Interviewer: How does a small protein grip a site made largely of loops, where aromatic rings sit among polar side chains and exposed backbone? That is the problem posed by this DUF2513 domain-containing protein from Pseudomonadaceae.

The target sequence is: MKRDWELIRELLLQIEALETGHHFYPQQVGEHSAESVSYHIHLMCQANLIECSQHHPWNGAPVSIANGLTLTGHDLLDGIREDALWEAKKAFLQARAGGITYEGLKNAPTADSMLFASRGSEEGHNGHVYN

The starting minibinder, 92 residues long, is: DHVMKAQRGGFSLSLEIMPEREGYVDAIAWLMADGKHRIVVLSVPKEVFEKKEKELINKLVDVLDKYKNKDAEIDEVANDIKKVFEEVLGNN

Predicted structure:
Amino acid sequence: MKRDWELIRELLLQIEALETGHHFYPQQVGEHSAESVSYHIHLMCQANLIECSQHHPWNGAPVSIANGLTLTGHDLLDGIREDALWEAKKAFLQARAGGITYEGLKNAPTADSMLFASRGSEEGHNGHVYN
Amino acid sequence: DHVMKAQRGGFSLSLEIMPEREGYVDAIAWLMADGKHRIVVLSVPKEVFEKKEKELINKLVDVLDKYKNKDAEIDEVANDIKKVFEEVLGNN
């Protein structure tokens, strides 16, 4: 099963929205199957993006349940929360690294750098040569 | 842990609870078939679950019995389980 960073971003948002004492169970999210959601919650647990507990269904493999974001999960989400910045980071990483990775997202330029790069064409209207 | 475990035909079902916020529990049904799973959950006051536990168990077994000799998709069974949760736990 392949990583889906749109799903990971959506899961970070939904897990952030949990009230104290609430749990996020790996159910279908939008068009993402319960199996896909479960796989991604497991990956996010391994990456220490979310606090998890393991649940042992009677006749099945253990399943991860999300209980909240870690500080690392919050920091990652804050860097990709805004739609415009998210699209810019995806384009940047695709161009530079050939794809999106967890380390790529952590190390991608700040919001100001992305907004400035996005505005480079507009600054030329004052006769300034942008270098 | 498991409040109930049952298997009928190709479907395995467990009913469990997990503590949530103060005075509440998550009632959780785990449905398994053909390497797939579906989870039905409802947050209810702990007292509501305790009061309705026997009725819930009986109706969940009835859902499995309905499908034990059918070639049904897991989502069809999960939808019936969800209706039972809403009927039994959601009317308080």
């Amino acid at each position: 099963m392949k990583r889906d960073w749109e799903l990971i971003r959506e899961l970070l948002l939904q897990i952030e929205a949990l009230e104290t004492g609430h749990h996020f169970y790996p159910q279908q999210v939008g068009e993402h199957s319960a199996e896909s959601v479960s796989y991604h919650i497991h990956l996010m647990c391994q990456a220490n993006l979310i606090e998890c507990s393991q649940h042992h269904p009677w006749n099945g493999a253990p399943v991860s349940i999300a209980n909240g974001l870690t500080l690392t999960g919050h920091d990652l989400l804050d860097g990709i929360r805004e739609d415009a910045l998210w699209e810019a980071k995806k384009a940047f990483l695709q161009a530079r690294a050939g794809g999106i990775t967890y380390e790529g997202l952590k190390n991608a330029p700040t919001a100001d750098s992305m907004l400035f790069a996005s505005r480079g064409s507009e600054e030329g209207h004052n006769g300034h040569v942008y270098n | 842990d498991h409040v109930m475990k049952a298997q009928r035909g190709g479907f395995s079902l467990s009913l469990e609870i997990m503590p949530e916020r103060e005075g509440y529990v998550d009632a959780i049904a785990w449905l398994m078939a053909d390497g797939k799973h579906r989870i039905v959950v409802l947050s209810v006051p702990k007292e509501v679950f305790e009061k309705k536990e026997k009725e819930l168990i009986n109706k969940l077994v009835d859902v499995l019995d309905k499908y034990k000799n059918k070639d049904a998709e897991i989502d069809e069974v999960a939808n019936d389980i969800k209706k039972v949760f809403e009927e039994v736990l959601g009317n308080n």

Designer: The binder meets the site mainly with four strands. All structures and outcomes here are computed predictions, not measurements. Each candidate is made from, and compared with, the parent sequence, meaning the best design so far.

Interviewer: Take E20S/I28V/S43E. Binder E20 rests against target H22 and I28 against target Y25, while S43 has no steady partner.

Designer: The calculation favors this candidate, and it becomes the parent sequence. S20 only grazes target G21 and H22, V28 stays on target Y25, and E43 hydrogen-bonds to H22. Binder I39 also reaches Y25. The new hydrogen bond may help, but the replacements arrive together and cannot be credited separately.

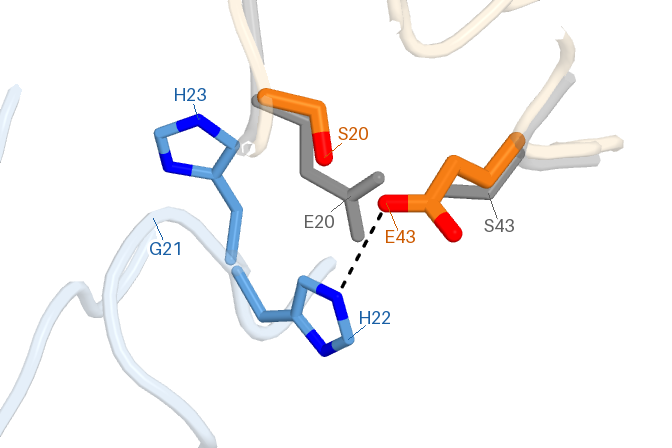
E20S and S43E near target G21, H22 and H23, with old side chains gray, new ones orange and target residues blue. The close-ups each come from a single predicted structure, whose polar contacts are dashed; some don't hold up in repeat predictions, and the text doesn't count them.

Interviewer: What about D26R? This aspartate on the binder's third strand lies against target Y25 and hydrogen-bonds to it.

Designer: It scores far below the parent sequence, and the binder can no longer be placed reliably. A short carboxylate can accept a hydrogen bond from a tyrosine hydroxyl. Arginine is long, positive and a donor, so it probably cannot fill that role.

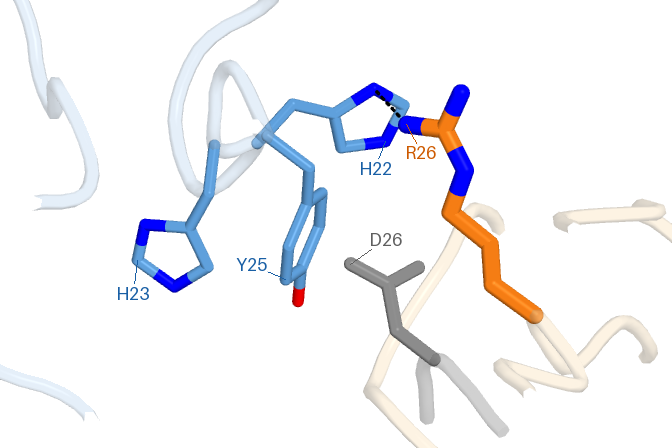
D26R beside target H22, H23 and Y25.

Interviewer: M18I changes a second-strand methionine that touches target Y25 and I65. How does it fare?

Designer: It scores above the parent sequence and is carried forward. I18 nestles against target H23, Y25 and H55. Binder H2, Q7 and S14 gain hydrogen bonds to the target loop from H56 to N59, though I39 loses its backbone bond to target Q27. Isoleucine branches close to the backbone and suits strands, so it may offer those rings a firmer surface than flexible methionine.

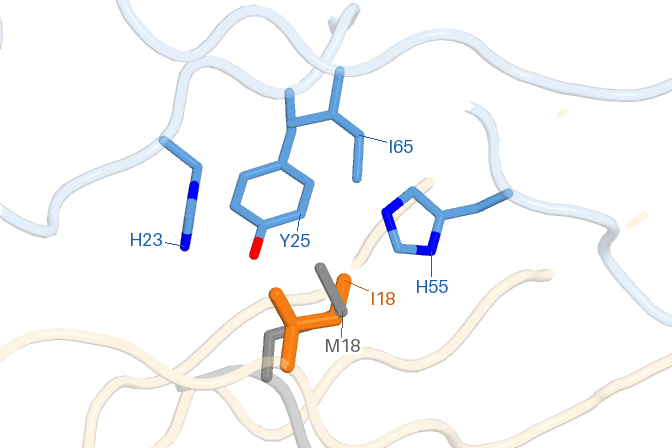
M18I among target H23, Y25, H55 and I65.

Interviewer: On the first strand, binder K5 leans on target W58. What happens with K5Y?

Designer: The calculation disfavors it. Y5 touches target W58 and N59, and other binder residues gain contacts with N59, but binder Q7 loses its hold on both. The ring may disturb how its neighbors meet this loop.

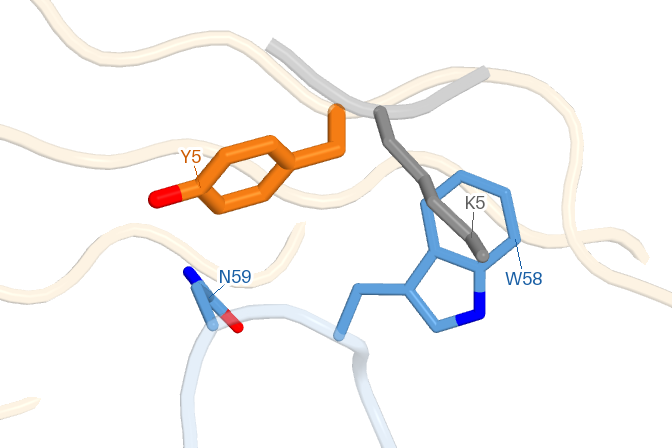
K5Y next to target W58 and N59.

Interviewer: And S12R, where the binder's serine hydrogen-bonds to target N59?

Designer: It scores about level with the parent sequence, so serine stays. R12 and binder M32 settle against target W58, while binder H2 leaves that ring and Q7 and S14 lose their hydrogen bonds to the loop. The gains and losses seem to cancel.

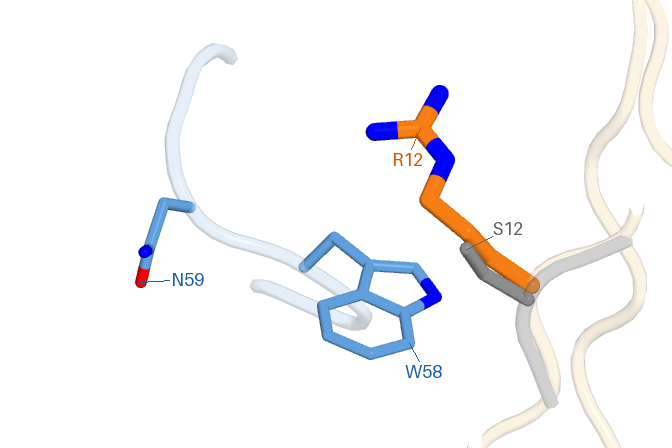
S12R with target W58 and N59.

Interviewer: Consider E16D/S20P/M32Y. Binder E16 hydrogen-bonds to target H55 and S20 to the backbone of target G21, while M32 covers target P57 and G60.

Designer: This candidate scores below the parent sequence. D16 hardly reaches H55, P20 rests on target H22, and Y32 keeps only G60. Aspartate is shorter than glutamate and proline lacks serine's hydroxyl, so lost hydrogen bonds are a plausible cost, although others appear elsewhere and no single replacement can be blamed.

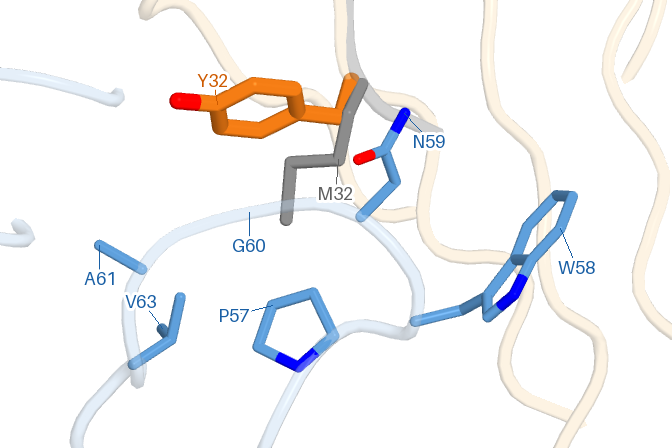
M32Y near target P57, W58, N59, G60, A61 and V63.

Interviewer: Binder R38, on the fourth strand, forms a salt bridge with E35 on a target helix. What does R38G do?

Designer: It is disfavored by the calculation. G38 makes no lasting contact with the target. Losing the charge pair is the likely reason, and glycine may also loosen the strand.

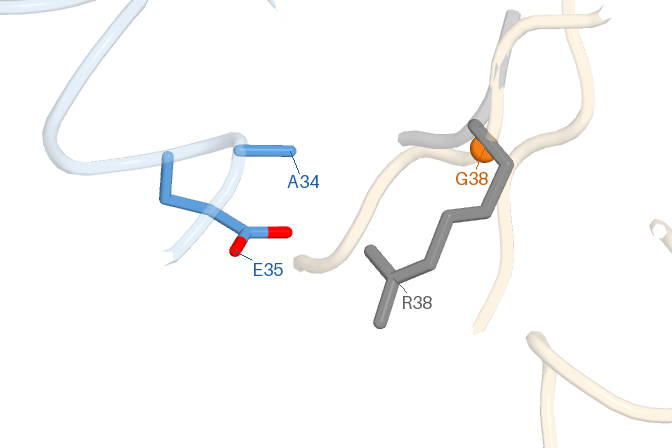
R38G opposite target A34 and E35.

Interviewer: How about W30V/K36I/R38N? Binder W30 lies across target H55, P57, V63 and I65, K36 touches target E35, and R38 pairs with that same glutamate.

Designer: The calculation strongly disfavors it and gives no dependable arrangement of the complex. Shrinking a broad ring while removing the positive charges near E35 probably takes away too much, but the effects cannot be separated.

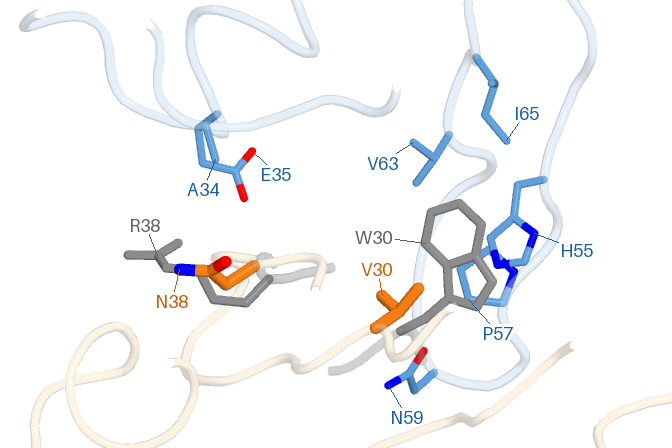
W30V and R38N with target A34, E35, H55, P57, V63 and I65.

Interviewer: K5D reverses the charge of the binder lysine lying on target W58. What is the result?

Designer: It scores much like the parent sequence, which keeps K5. D5 still touches W58, and binder S14 gains target P57, while H2 and Q7 give up contacts with that loop. A positive charge appears unnecessary at this position.

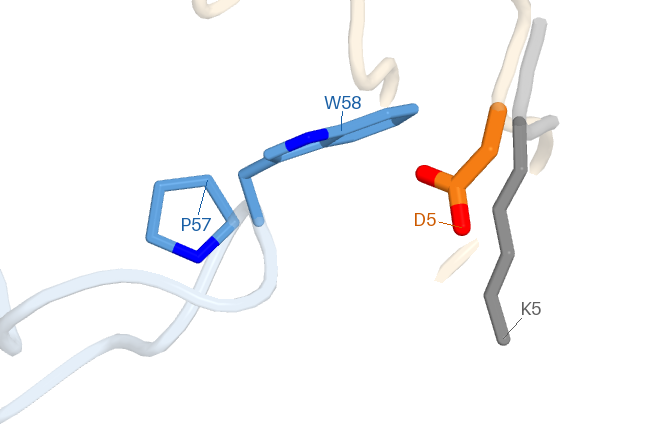
K5D beside target P57 and W58.

Interviewer: Then K5L/S12T/D26S. In the parent sequence, K5 touches target W58, S12 hydrogen-bonds to target N59, and D26 to target Y25.

Designer: This one falls far below the parent sequence, with no trustworthy binding geometry. Since D26R alone also costs a great deal, I suspect the missing aspartate, though the other replacements may contribute.

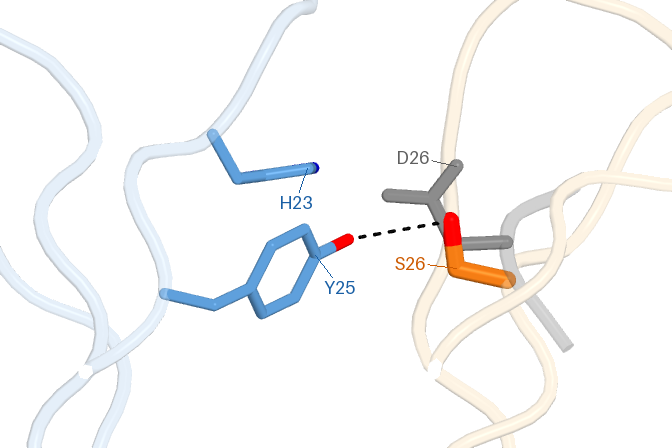
D26S near target H23 and Y25.

Interviewer: What of Q7Y/E16Q/S20Y? Binder Q7 touches target W58 and hydrogen-bonds to target N59, while E16 bonds to target H55 and S20 to the target backbone at G21.

Designer: It is heavily disfavored. Yet Y7 keeps W58, Q16 still bonds to H55, and Y20 lies along target G21 and H22, bonding to the histidine. The cost may lie with their neighbors, since binder S12, S14 and E43 all lose hydrogen bonds. Y20 may simply displace E43 as the partner of H22.

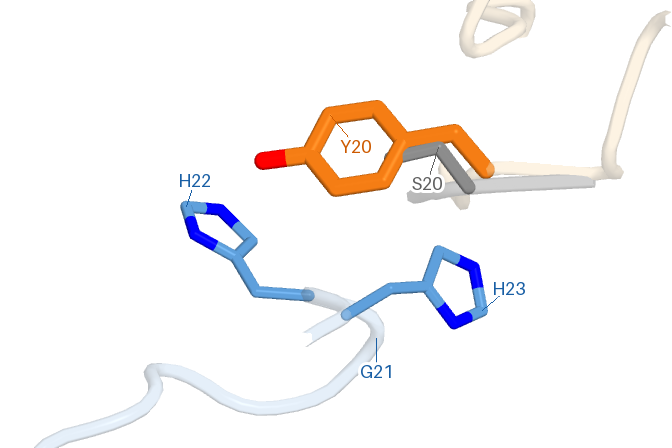
S20Y alongside target G21, H22 and H23.

Interviewer: I18L swaps in an isomer where the binder meets target H23, Y25 and H55. How does that compare?

Designer: It scores far below the parent sequence. L18 only brushes target Y25 and I65, and binder Q7 and S14 lose the hydrogen bonds that came with isoleucine. Methionine, leucine and isoleucine are all hydrophobic and similar in size, so shape seems to be what counts.

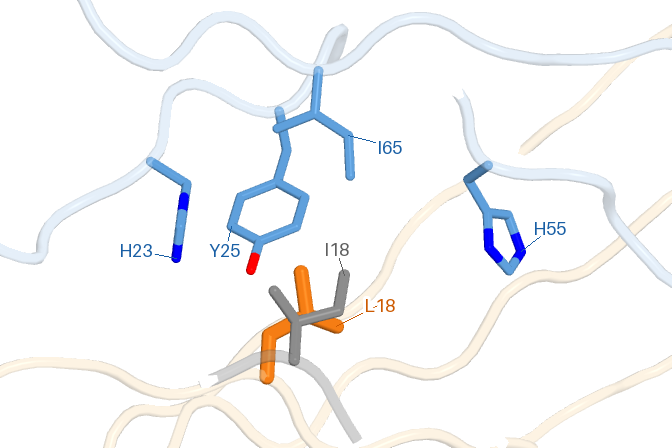
I18L among target H23, Y25, H55 and I65.

Interviewer: In V28F/W30L/V41I, both binder valines start on target Y25, and the tryptophan spans target H55, P57, V63 and I65. What is predicted?

Designer: The candidate is disfavored by a wide margin, and its placement is too uncertain to read contacts from. Larger side chains could crowd Y25 while leucine leaves the tryptophan's patch underfilled, but neither idea is tested alone.

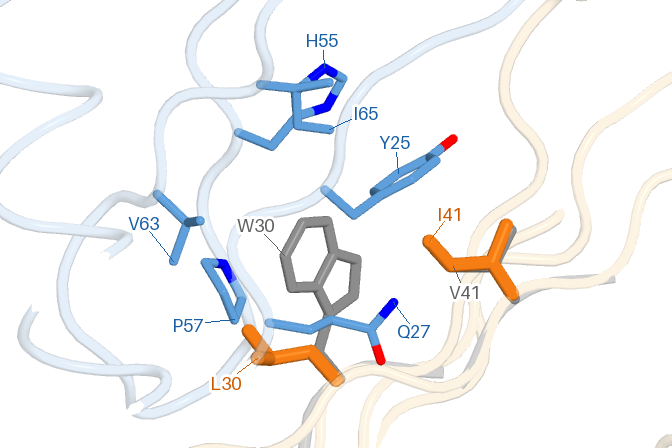
W30L and V41I, laid onto the parent sequence's pose, with target Y25, Q27, H55, P57, V63 and I65.

Interviewer: Binder I39 runs along target Y25, P26 and Q27. Where does I39Q land?

Designer: About even with the parent sequence, so isoleucine remains. Q39 still lies against Y25 and P26 and hydrogen-bonds to the P26 backbone, while binder H37 loses its own bond there. That looks like an exchange of partners with little net effect.

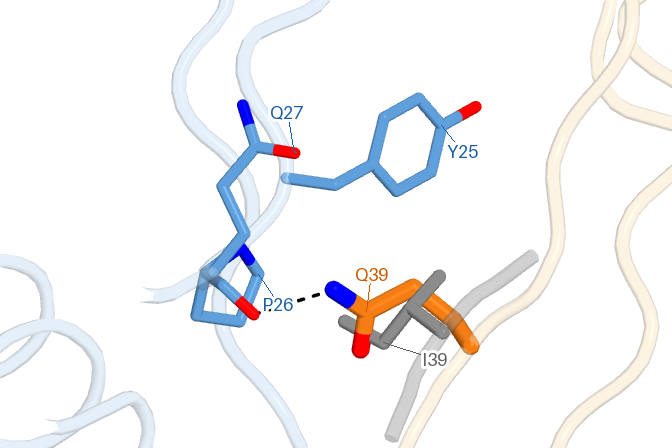
I39Q beside target Y25, P26 and Q27.

Interviewer: Now K5I/S14F/H37R. Binder K5 touches target W58, and S14 hydrogen-bonds to that residue's backbone. Binder H37 touches target A34, bonds to the backbone of target P26, and uses its own backbone to bond to target E35.

Designer: The calculation strongly disfavors it, and no reliable complex emerges. Phenylalanine cannot make serine's side-chain hydrogen bond, and arginine may not fit where histidine does. Which replacement matters most is unresolved.

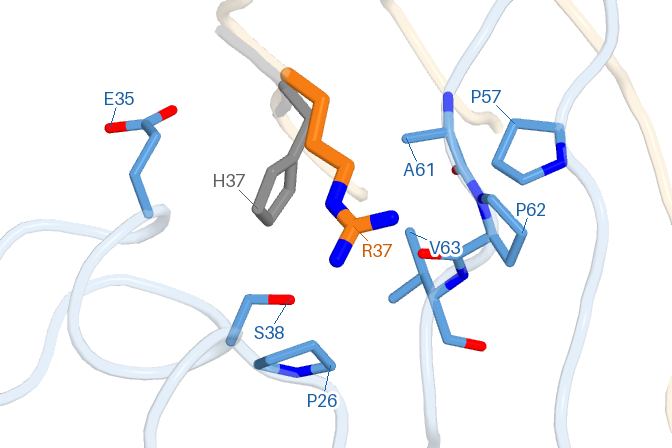
H37R, laid onto the parent sequence's pose, near target P26, E35, S38, P57 and V63.

Interviewer: W30F puts a smaller ring where the binder's tryptophan covers target H55, P57, V63 and I65. How does it do?

Designer: It is favored by the calculation and joins the parent sequence. F30 keeps H55, P57 and V63 but no longer reaches I65. Binder S12 gains packing against target N59, and Q7 slips off target W58. The contacts do not clearly explain the gain; perhaps the compact ring fits more easily.

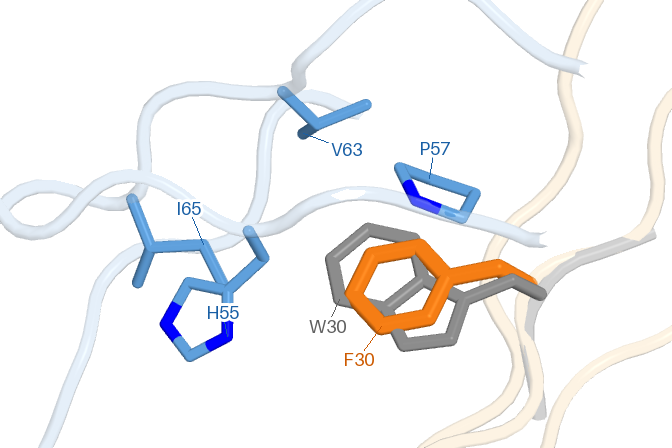
W30F against target H55, P57, V63 and I65.

Interviewer: And E16W/S20E/F30S? Binder E16 bonds to target H55, S20 to the backbone of target G21, and F30 sits on target H55, P57 and V63.

Designer: It ends up far below the parent sequence. W16 touches H55 and E20 touches target H22, neither with a hydrogen bond, and S30 scarcely meets P57. Binder H2 also lets go of the target. Lost ring packing and lost polar contacts probably both contribute.

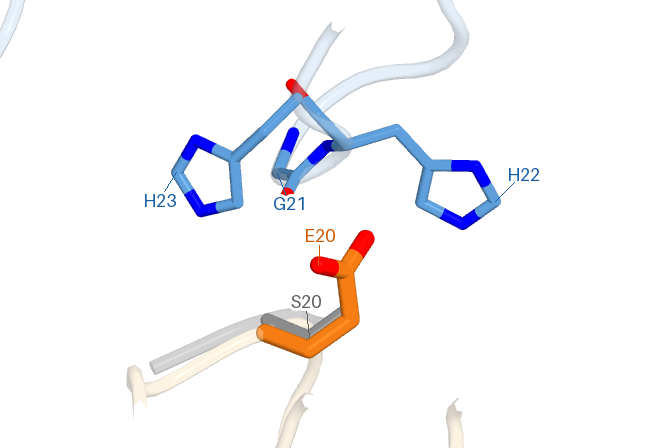
S20E near target G21, H22 and H23.

Interviewer: What does F30M do on its own, at that same patch of target H55, P57 and V63?

Designer: It scores below the parent sequence, so phenylalanine stays. M30 retains only P57, and binder S12 and S14 lose contacts around target W58 and N59. A flexible hydrophobic chain apparently covers this patch less well than a flat ring.

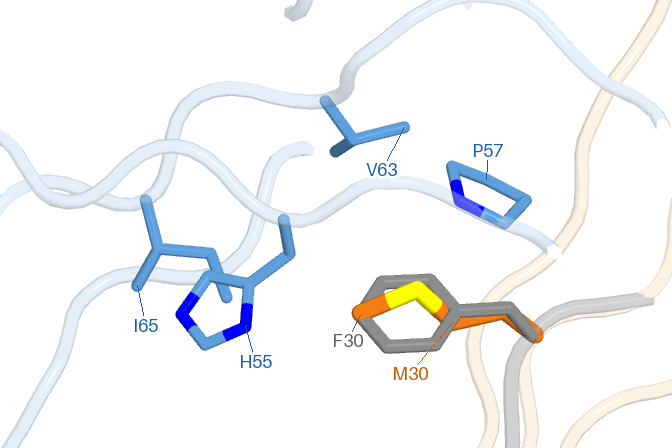
F30M with target H55, P57, V63 and I65.

Interviewer: Which design ranks highest overall?

Designer: The one carrying M18I/E20S/I28V/W30F/S43E. It scores far above the start, and its interface is predicted with confidence.

Its sequence is: DHVMKAQRGGFSLSLEIIPSREGYVDAVAFLMADGKHRIVVLEVPKEVFEKKEKELINKLVDVLDKYKNKDAEIDEVANDIKKVFEEVLGNN

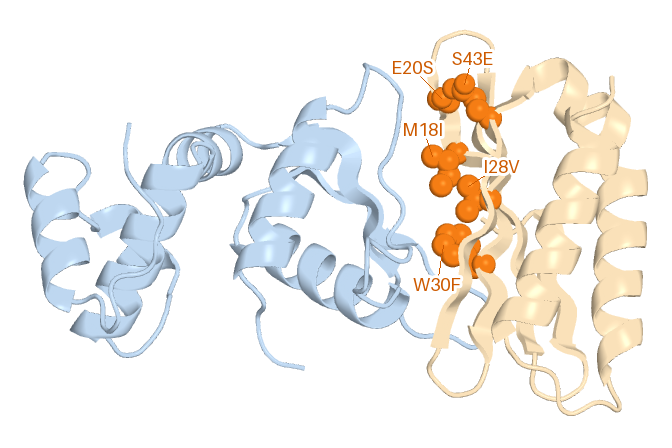
The whole final complex, with the target pale blue, the binder pale orange and side chains that differ from the start as orange spheres.

Interviewer: So what does this target want from a binder?

Designer: The predictions favor a closely fitted hydrophobic center: isoleucine at binder position 18 against target H23, Y25 and H55, and an aromatic ring at 30, preferably phenylalanine, over target H55, P57 and V63. They also favor aspartate at 26 to hydrogen-bond with target Y25, and arginine at 38 to pair with target E35.

The top design surrounds these with valines at 28 and 41 on target Y25, and with hydrogen bonds from binder Q7, S12, S14, E16, S20, H37 and E43, though most of those roles are not tested singly. There is some latitude, with aspartate tolerated at 5, arginine at 12 and glutamine at 39.

For predicted binding, avoid leucine at 18 and arginine at 26 above all, and also methionine at 30, glycine at 38 and tyrosine at 5. Be wary of any new contact that comes at the expense of a neighbor's hydrogen bond.